# Designing a minibinder for a STAS/SEC14 domain protein

The target is a STAS/SEC14 domain-containing protein from Chondromyces apiculatus DSM 436, and the sequence used may be just one domain of it.

Target sequence: MREIYRSDYNVIAVDDERRLVRRTRTALPYPSFAEIGDIMEEMMRALGTLDRARHVQLADVRLGPPRNDAAFEQFIAPFTQQLYRGFRRCAILVKTHAGRLQFTRILNHGGYEHVQVHLDEVTAMAWLLSPSIPPRPPR

Starting binder, a helical minibinder of 73 residues: MSDRDEERYEELREQQSEVRRRLFSRLSDMDDDDILRWVAETRPHYELFDEFEEAMAAGDLAAAAAVVRRLRQ

A model of the two together, with the target as the first chain:
Amino acid sequence: MREIYRSDYNVIAVDDERRLVRRTRTALPYPSFAEIGDIMEEMMRALGTLDRARHVQLADVRLGPPRNDAAFEQFIAPFTQQLYRGFRRCAILVKTHAGRLQFTRILNHGGYEHVQVHLDEVTAMAWLLSPSIPPRPPR
Amino acid sequence: MSDRDEERYEELREQQSEVRRRLFSRLSDMDDDDILRWVAETRPHYELFDEFEEAMAAGDLAAAAAVVRRLRQ
């Protein structure tokens, strides 16, 4: 794994052989909303070094503290969508069913068919790395 | 991407970042109701941020520059 980004909140590493990006959320609670914006921009710059369309992403957020207030969910939704946009497939690995429901809400407004939420890493990885039928042309 | 295109890419990224930082400078003292209002008021900027990211991912630096000009209005 080749590390391309590290902060107190997230680590992003790339497995070039599998064309896999692993983004690992730490257990540290996010700070103010303004600082969250800066954190997200840092990650976007790091991901900008990659051809996303040739990569899959495993977003392991199991350590992230739960946060379900409406202000946070509305604030974080567009950043979350930007993290997954353009990847061939994304799997979000969550710890709990509550986390699964939360990410499903956040992603439903974006229509992201290439993104799935999983509780089990083996299942998530099997889906990410499986052979695929070519996707339908974008509308 | 040429060295000139790479320099242009980084310049556009920094210009977009300035707009984002300016918009976000208001957040530090807001409560949850203010945050919800801010999100509703900034929705058009989020749409432009998405357009910017699409243009940058496609390597269409002219389109990305046009989005930055709209963001700066």

The target site is mostly helical. One stretch runs from Ser32 to Arg52 and includes Phe33, Asp38, Glu41 and Arg45. Another runs from Ala70 to Arg85 and includes Phe75, Pro78 and Phe79.

All structures and binding effects here are computed, and none has been measured. Each step mutates the baseline, the best design so far, and is compared with it.

## Along binder helix 2

Step 1, A57E, ranks worse than the starting design. It puts an acid in place of a small side chain on helix 2. Neither version settles into a reliable pose, so contacts cannot explain the drop, and the mutation is discarded.

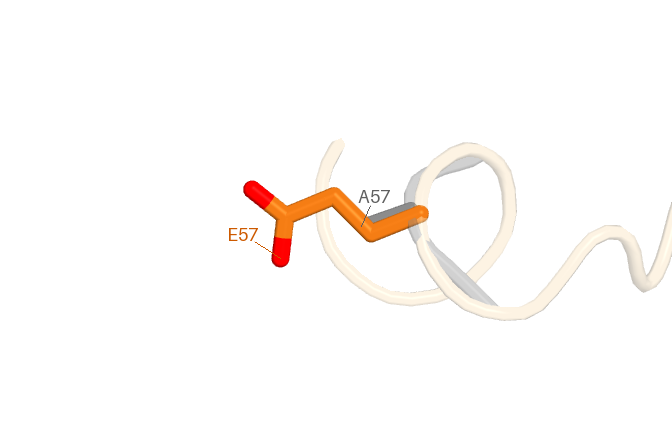
A57E with the old binder laid onto the new pose, where no target residue is near enough to draw; close-ups show old side chains in gray, new ones in orange and target residues in blue. These views use one predicted model apiece and draw its polar contacts as dashes; some don't hold up in repeat predictions, and the text doesn't count them.

Step 2 is L36M, and computed binding stays about level. Methionine is similarly hydrophobic but more flexible. The binder's placement remains uncertain, and Leu36 stays.

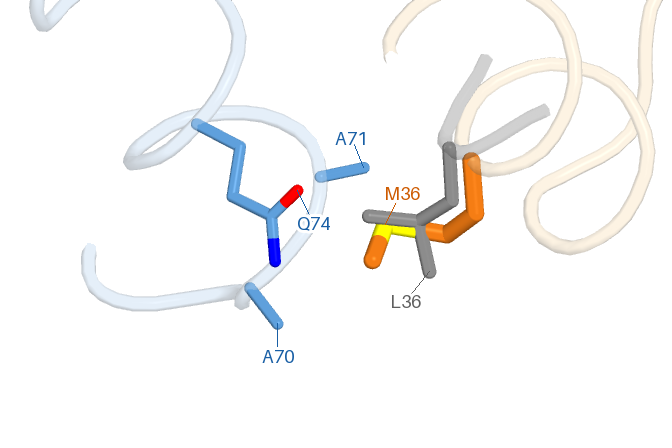
L36M with target Ala70, Ala71 and Gln74.

Step 3, Y46M, scores below the baseline. It removes an aromatic ring and its hydroxyl, but without a trustworthy pose the loss cannot be tied to a contact. Tyr46 is retained.

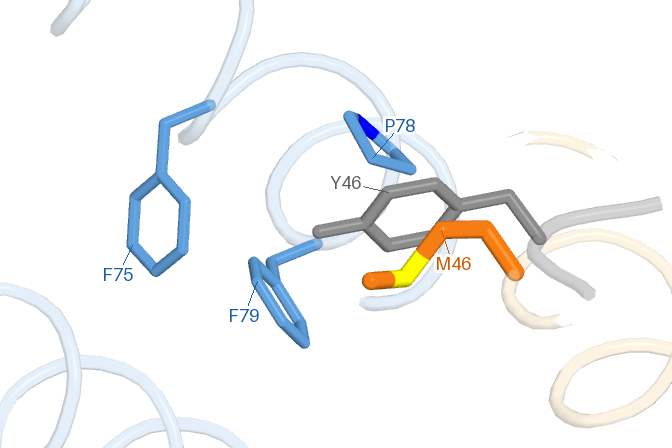
Y46M with target Phe75, Pro78 and Phe79.

In step 4, D34E/E53T/A57E comes out behind in the prediction. These mutations lengthen one acid, remove another and add a third. The pose is still unresolved, and the starting design remains the baseline.

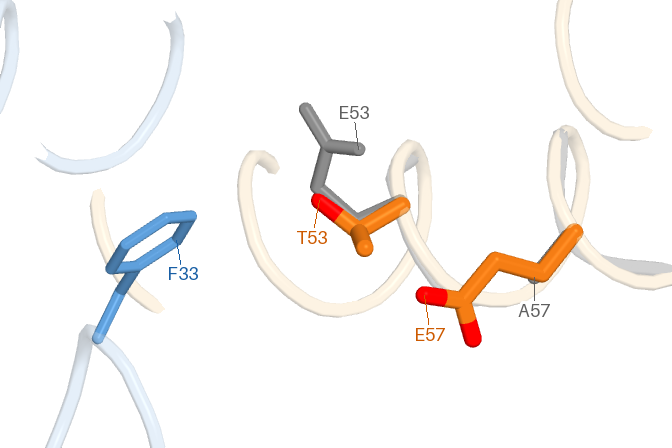
E53T and A57E with target Phe33, the old binder laid onto the new pose.

## Around target Ala71 and Phe75

With E6R/V39I/E47D in step 5, computed binding goes up and a credible pose appears. Binder Ile39, on helix 2, rests against target Gln74 and Phe75, while Arg6 and Asp47 make no lasting contact. Isoleucine's extra carbon may improve the fit, though the mutations are not tested separately. All three carry forward.

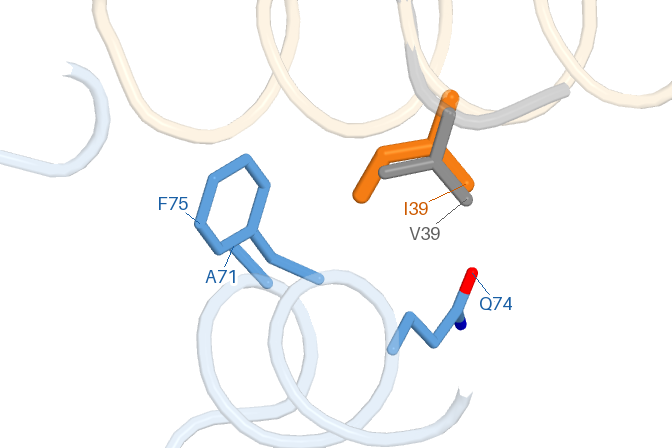
V39I with target Ala71, Gln74 and Phe75.

Step 6, I35Q, scores far above the baseline and replaces it. Binder Ile35 lay against target Phe33 and Ala71, whereas Gln35 keeps only Ala71. Elsewhere, binder Glu10 and Arg13 gain salt bridges to target Arg45 and Glu41, respectively. Binder Phe24 loses target Gly37 and Phe79, and binder Trp38 loses Phe75. The local contact does not explain the gain, which may come from a reseating that lets helix 1 pair its charges.

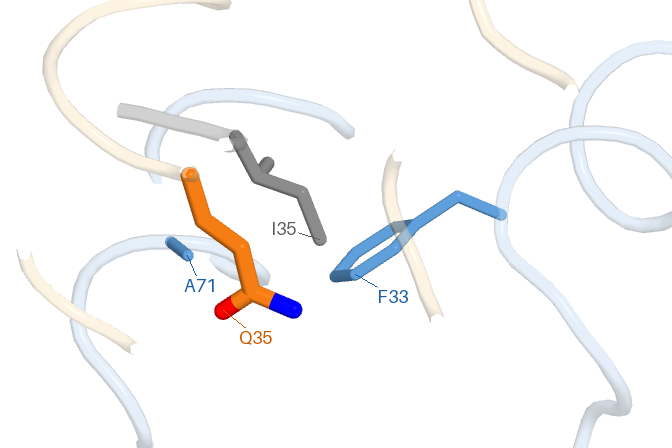
I35Q with target Phe33 and Ala71.

Step 7, Q35E/I39L/R43L, ranks far worse and is dropped. In the baseline, binder Gln35 meets target Ala71, Ile39 covers Ala71, Gln74 and Phe75, and Arg43 grazes Gln74 and Pro78. The variant has no dependable pose. A charge beside this largely nonpolar patch or altered branching at position 39 could be responsible.

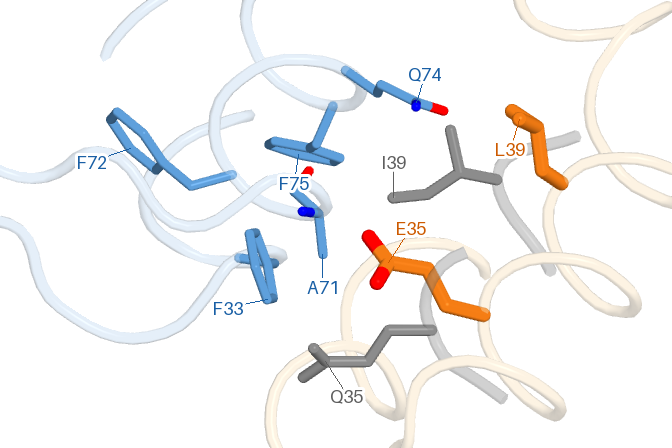
I39L and Q35E with target Phe33, Ala71, Phe72, Gln74 and Phe75, the variant laid onto the earlier design's pose.

## The face of binder helix 1

Computed binding goes down sharply with R21Y/L27V/S28T in step 8. Binder Arg21 formed a salt bridge with target Asp38, Leu27 lay against Phe33 and Phe75, and Ser28 hydrogen-bonded to the Phe33 backbone. The variant sits differently, with Tyr21 disengaged, Val27 at target Pro78 and Thr28 brushing Gln81. Losing charge pairing and hydrophobic reach together plausibly dislodges the helix. The baseline stands.

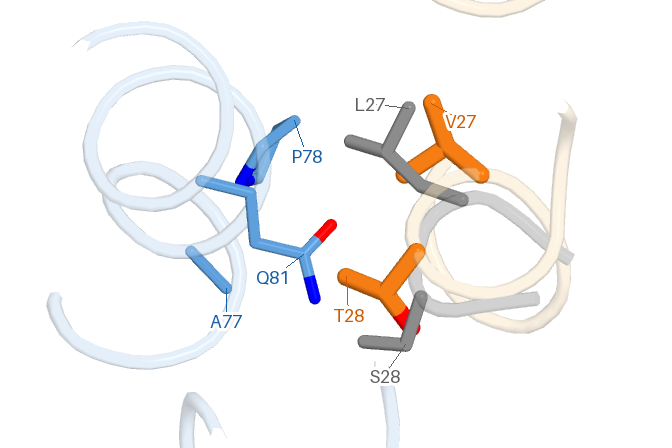
S28T and L27V with target Ala77, Pro78 and Gln81, the old binder laid onto the new pose.

Step 9, E10I/R20E/E54A, comes out far behind in the prediction and is not kept. Binder Arg20 bridged to target Asp38 and Glu41, hydrogen-bonded to the Gly37 backbone and lay against Phe79. Glutamate there would probably repel those acids. Ile10 also cannot replace the salt bridge to target Arg45, while Glu54 had only skimmed Arg85. No reliable pose survives.

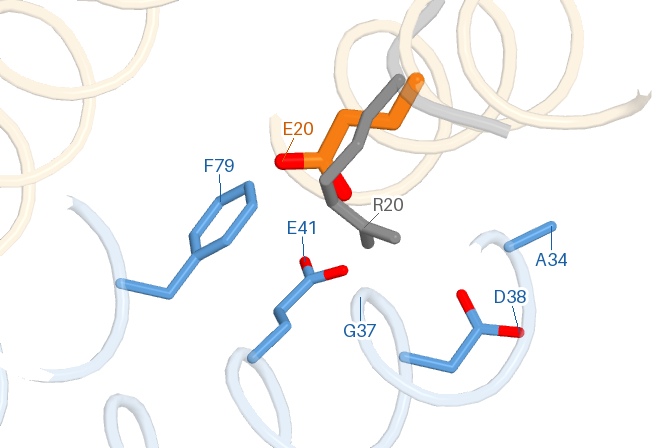
R20E with target Ala34, Gly37, Asp38, Glu41 and Phe79, the variant laid onto the earlier design's pose.

For step 10, R13Y/S25T/E53R scores far below the baseline. Binder Arg13 paired with target Glu41, despite the nearby like charge of Arg45. Ser25 grazed target Ala34, and Glu53 leaned on Met44. The binder now moves, placing Tyr13 and Arg53 against the target's tail, from Ser132 to Arg136, and leaving Thr25 free. Disturbed charge matching may explain the move, and the variant is discarded.

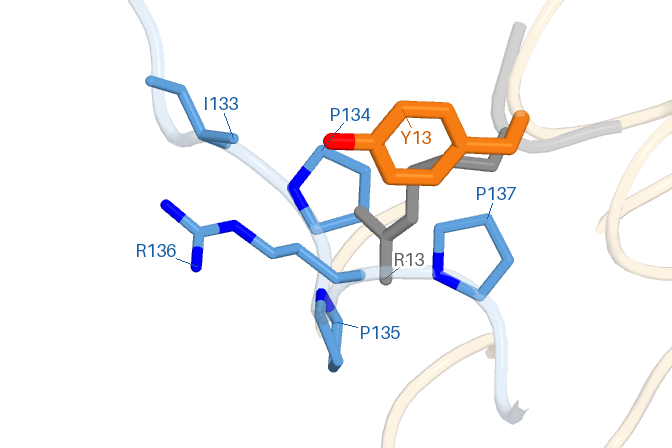
R13Y with target Ile133, Pro134, Pro135, Arg136 and Pro137, the old binder laid onto the new pose.

## The edges of the interface

Step 11, S28E/D50G/A57E, ranks better and becomes the baseline. Binder Glu28 preserves the hydrogen bond to the target's Phe33 backbone and adds packing against that residue. Gly50 gives up the aspartate's hydrogen bond to target Gln82 and salt bridge to Arg85. Glu57, however, lies over Gly48 and bridges to Arg52 and Arg85, where alanine made no stable contact. Binder Phe24 also gains target Phe33, Gly37 and Phe79.

No single mutation can take the credit. A57E ranked worse alone in step 1, which suggests that its value depends on the rest of the binder positioning it near those arginines.

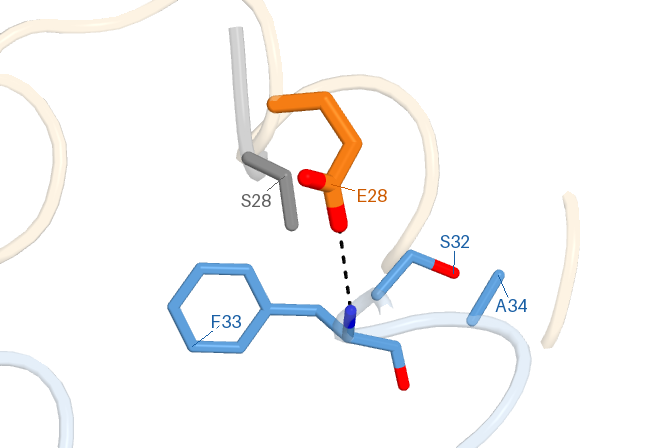
S28E with target Ser32, Phe33 and Ala34.

In step 12, R4A/R22A/W38Y leaves computed binding essentially unchanged. None of these binder positions holds onto the target before or after, which probably explains the tolerance. The baseline is kept.

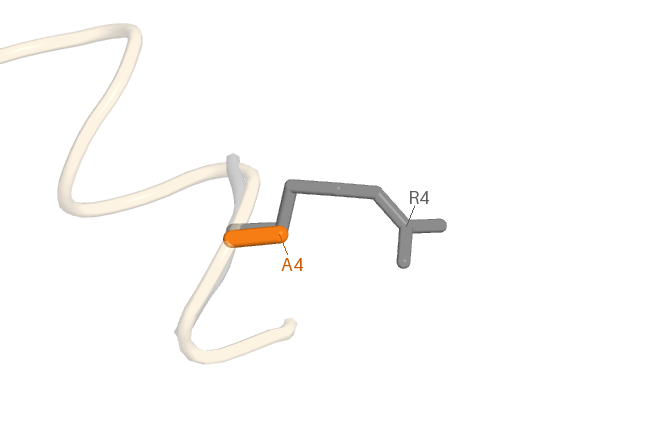
R4A, with no target residue near enough to draw.

Step 13, S25E/Q35N/L36K, ranks far worse, and the pose becomes uncertain. In the baseline, binder Gln35 rests on target Phe33 and Ala71, Leu36 covers Ala70, Ala71 and Gln74, and Ser25 skims Ala34. Asparagine shortens the reach, and the other mutations put charges beside small nonpolar residues. Any of these could hurt, and none carries forward.

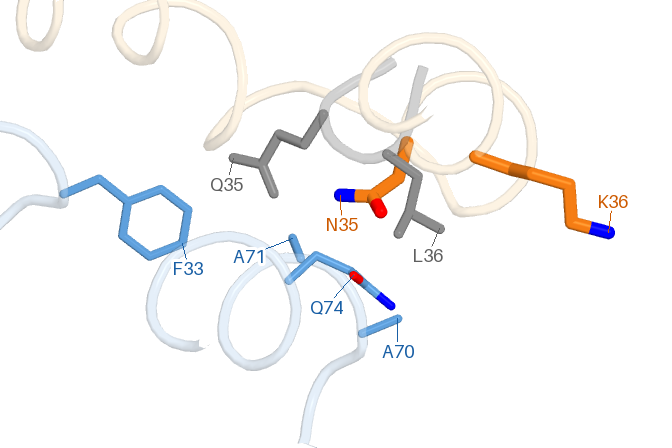
Q35N and L36K with target Phe33, Ala70, Ala71 and Gln74.

## Around the target's phenylalanines

With Y9R/Y46M/E54D in step 14, computed binding goes down steeply. Binder Met46 keeps target Pro78 and Phe79 but loses the tyrosine's contact with Phe75, and binder Phe24 slips off Phe33, Ala34 and Gly37. Arg9 loses a faint contact with target Arg45, while Asp54 gains a salt bridge to Arg85. Weaker aromatic packing is a plausible cause, consistent with Y46M alone in step 3. The baseline stays.

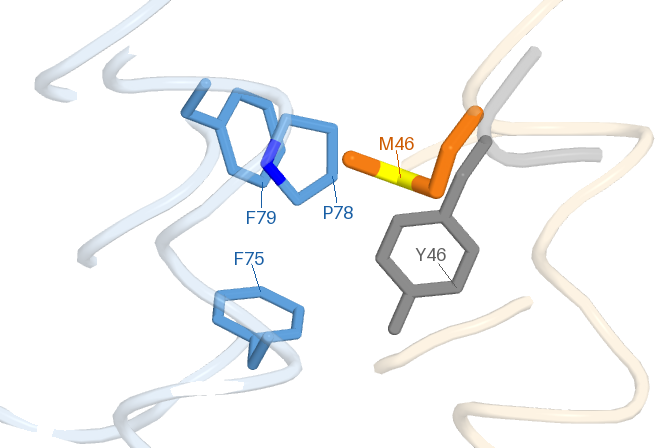
Y46M with target Phe75, Pro78 and Phe79.

Step 15, E28L, comes out far behind in the prediction and is rejected. Binder Leu28 only brushes target Ser32, losing both the packing against Phe33 and the hydrogen bond to its backbone. Binder Gln35 loses Phe33 too. Serine and glutamate both made that bond, while leucine's side chain cannot, so this helix end seems to need a well-placed polar group. Polarity may not suffice, since threonine lacked the bond in step 8's shifted pose.

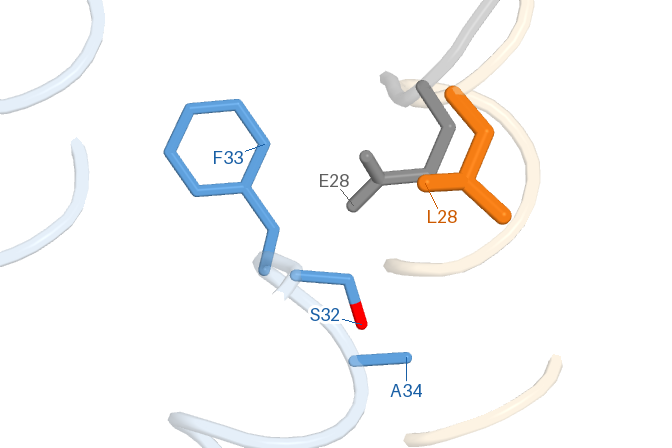
E28L with target Ser32, Phe33 and Ala34.

Step 16, R21M/F24Y/E57I, scores far below the baseline and is set aside. Binder Met21 trades the salt bridge to target Asp38 for contact with Ala34, and Ile57 forfeits the bridges to Arg52 and Arg85. Binder Phe24 spanned target Phe33, Ala34, Gly37, Phe75 and Phe79, but Tyr24 keeps only Phe75, perhaps because its hydroxyl fits poorly there. Binder Ser17 loses its hydrogen bond to target Glu41, and Gln35 loses Phe33. A new bridge from binder Glu54 to Arg85 does not compensate.

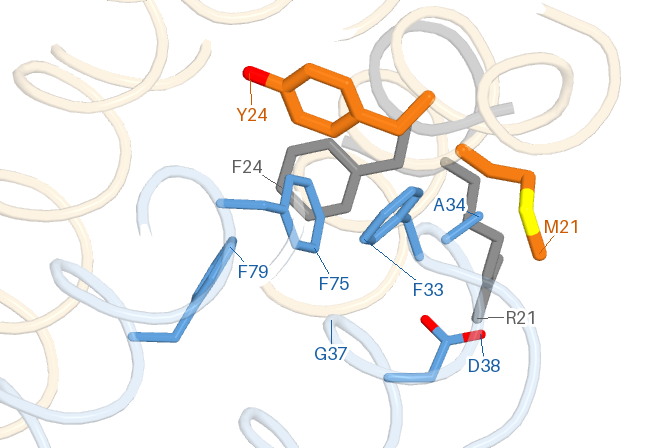
F24Y and R21M with target Phe33, Ala34, Gly37, Asp38, Phe75 and Phe79.

## What the target wants

The best design comes from step 11 and carries E6R/S28E/I35Q/V39I/E47D/D50G/A57E. It ranks far better than the start and has a confidently predicted interface.

Final sequence: MSDRDRERYEELREQQSEVRRRLFSRLEDMDDDDQLRWIAETRPHYDLFGEFEEAMEAGDLAAAAAVVRRLRQ

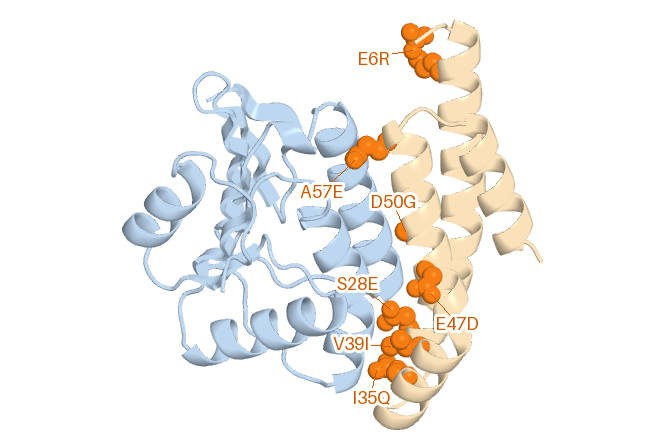
The final complex, with the target in pale blue, the binder in pale orange and side chains that differ from the start as orange spheres.

The predictions favor a hydrophobic centre, with binder Phe24, Leu27 and Tyr46 covering the target's Phe33, Phe75 and Phe79. Beside it, binder Leu36 and Ile39 cover the patch around target Ala71 and Gln74. At the edge, they favor glutamine over isoleucine at binder position 35, and a hydrogen-bonding glutamate at 28 for the target's Phe33 backbone.

Around this centre, the predictions favor complementary charges. Binder Arg13, Arg20 and Arg21 face target Asp38 and Glu41, with Ser17 adding a hydrogen bond. Binder Glu10 meets target Arg45, and Glu57 meets Arg52 and Arg85.

They disfavor leucine at binder position 28 and methionine at 46. They also argue against removing the paired charges, adding charge at 35 or 36, shortening 27 or 35, and putting tyrosine at 24, although those mutations were only tried in combinations.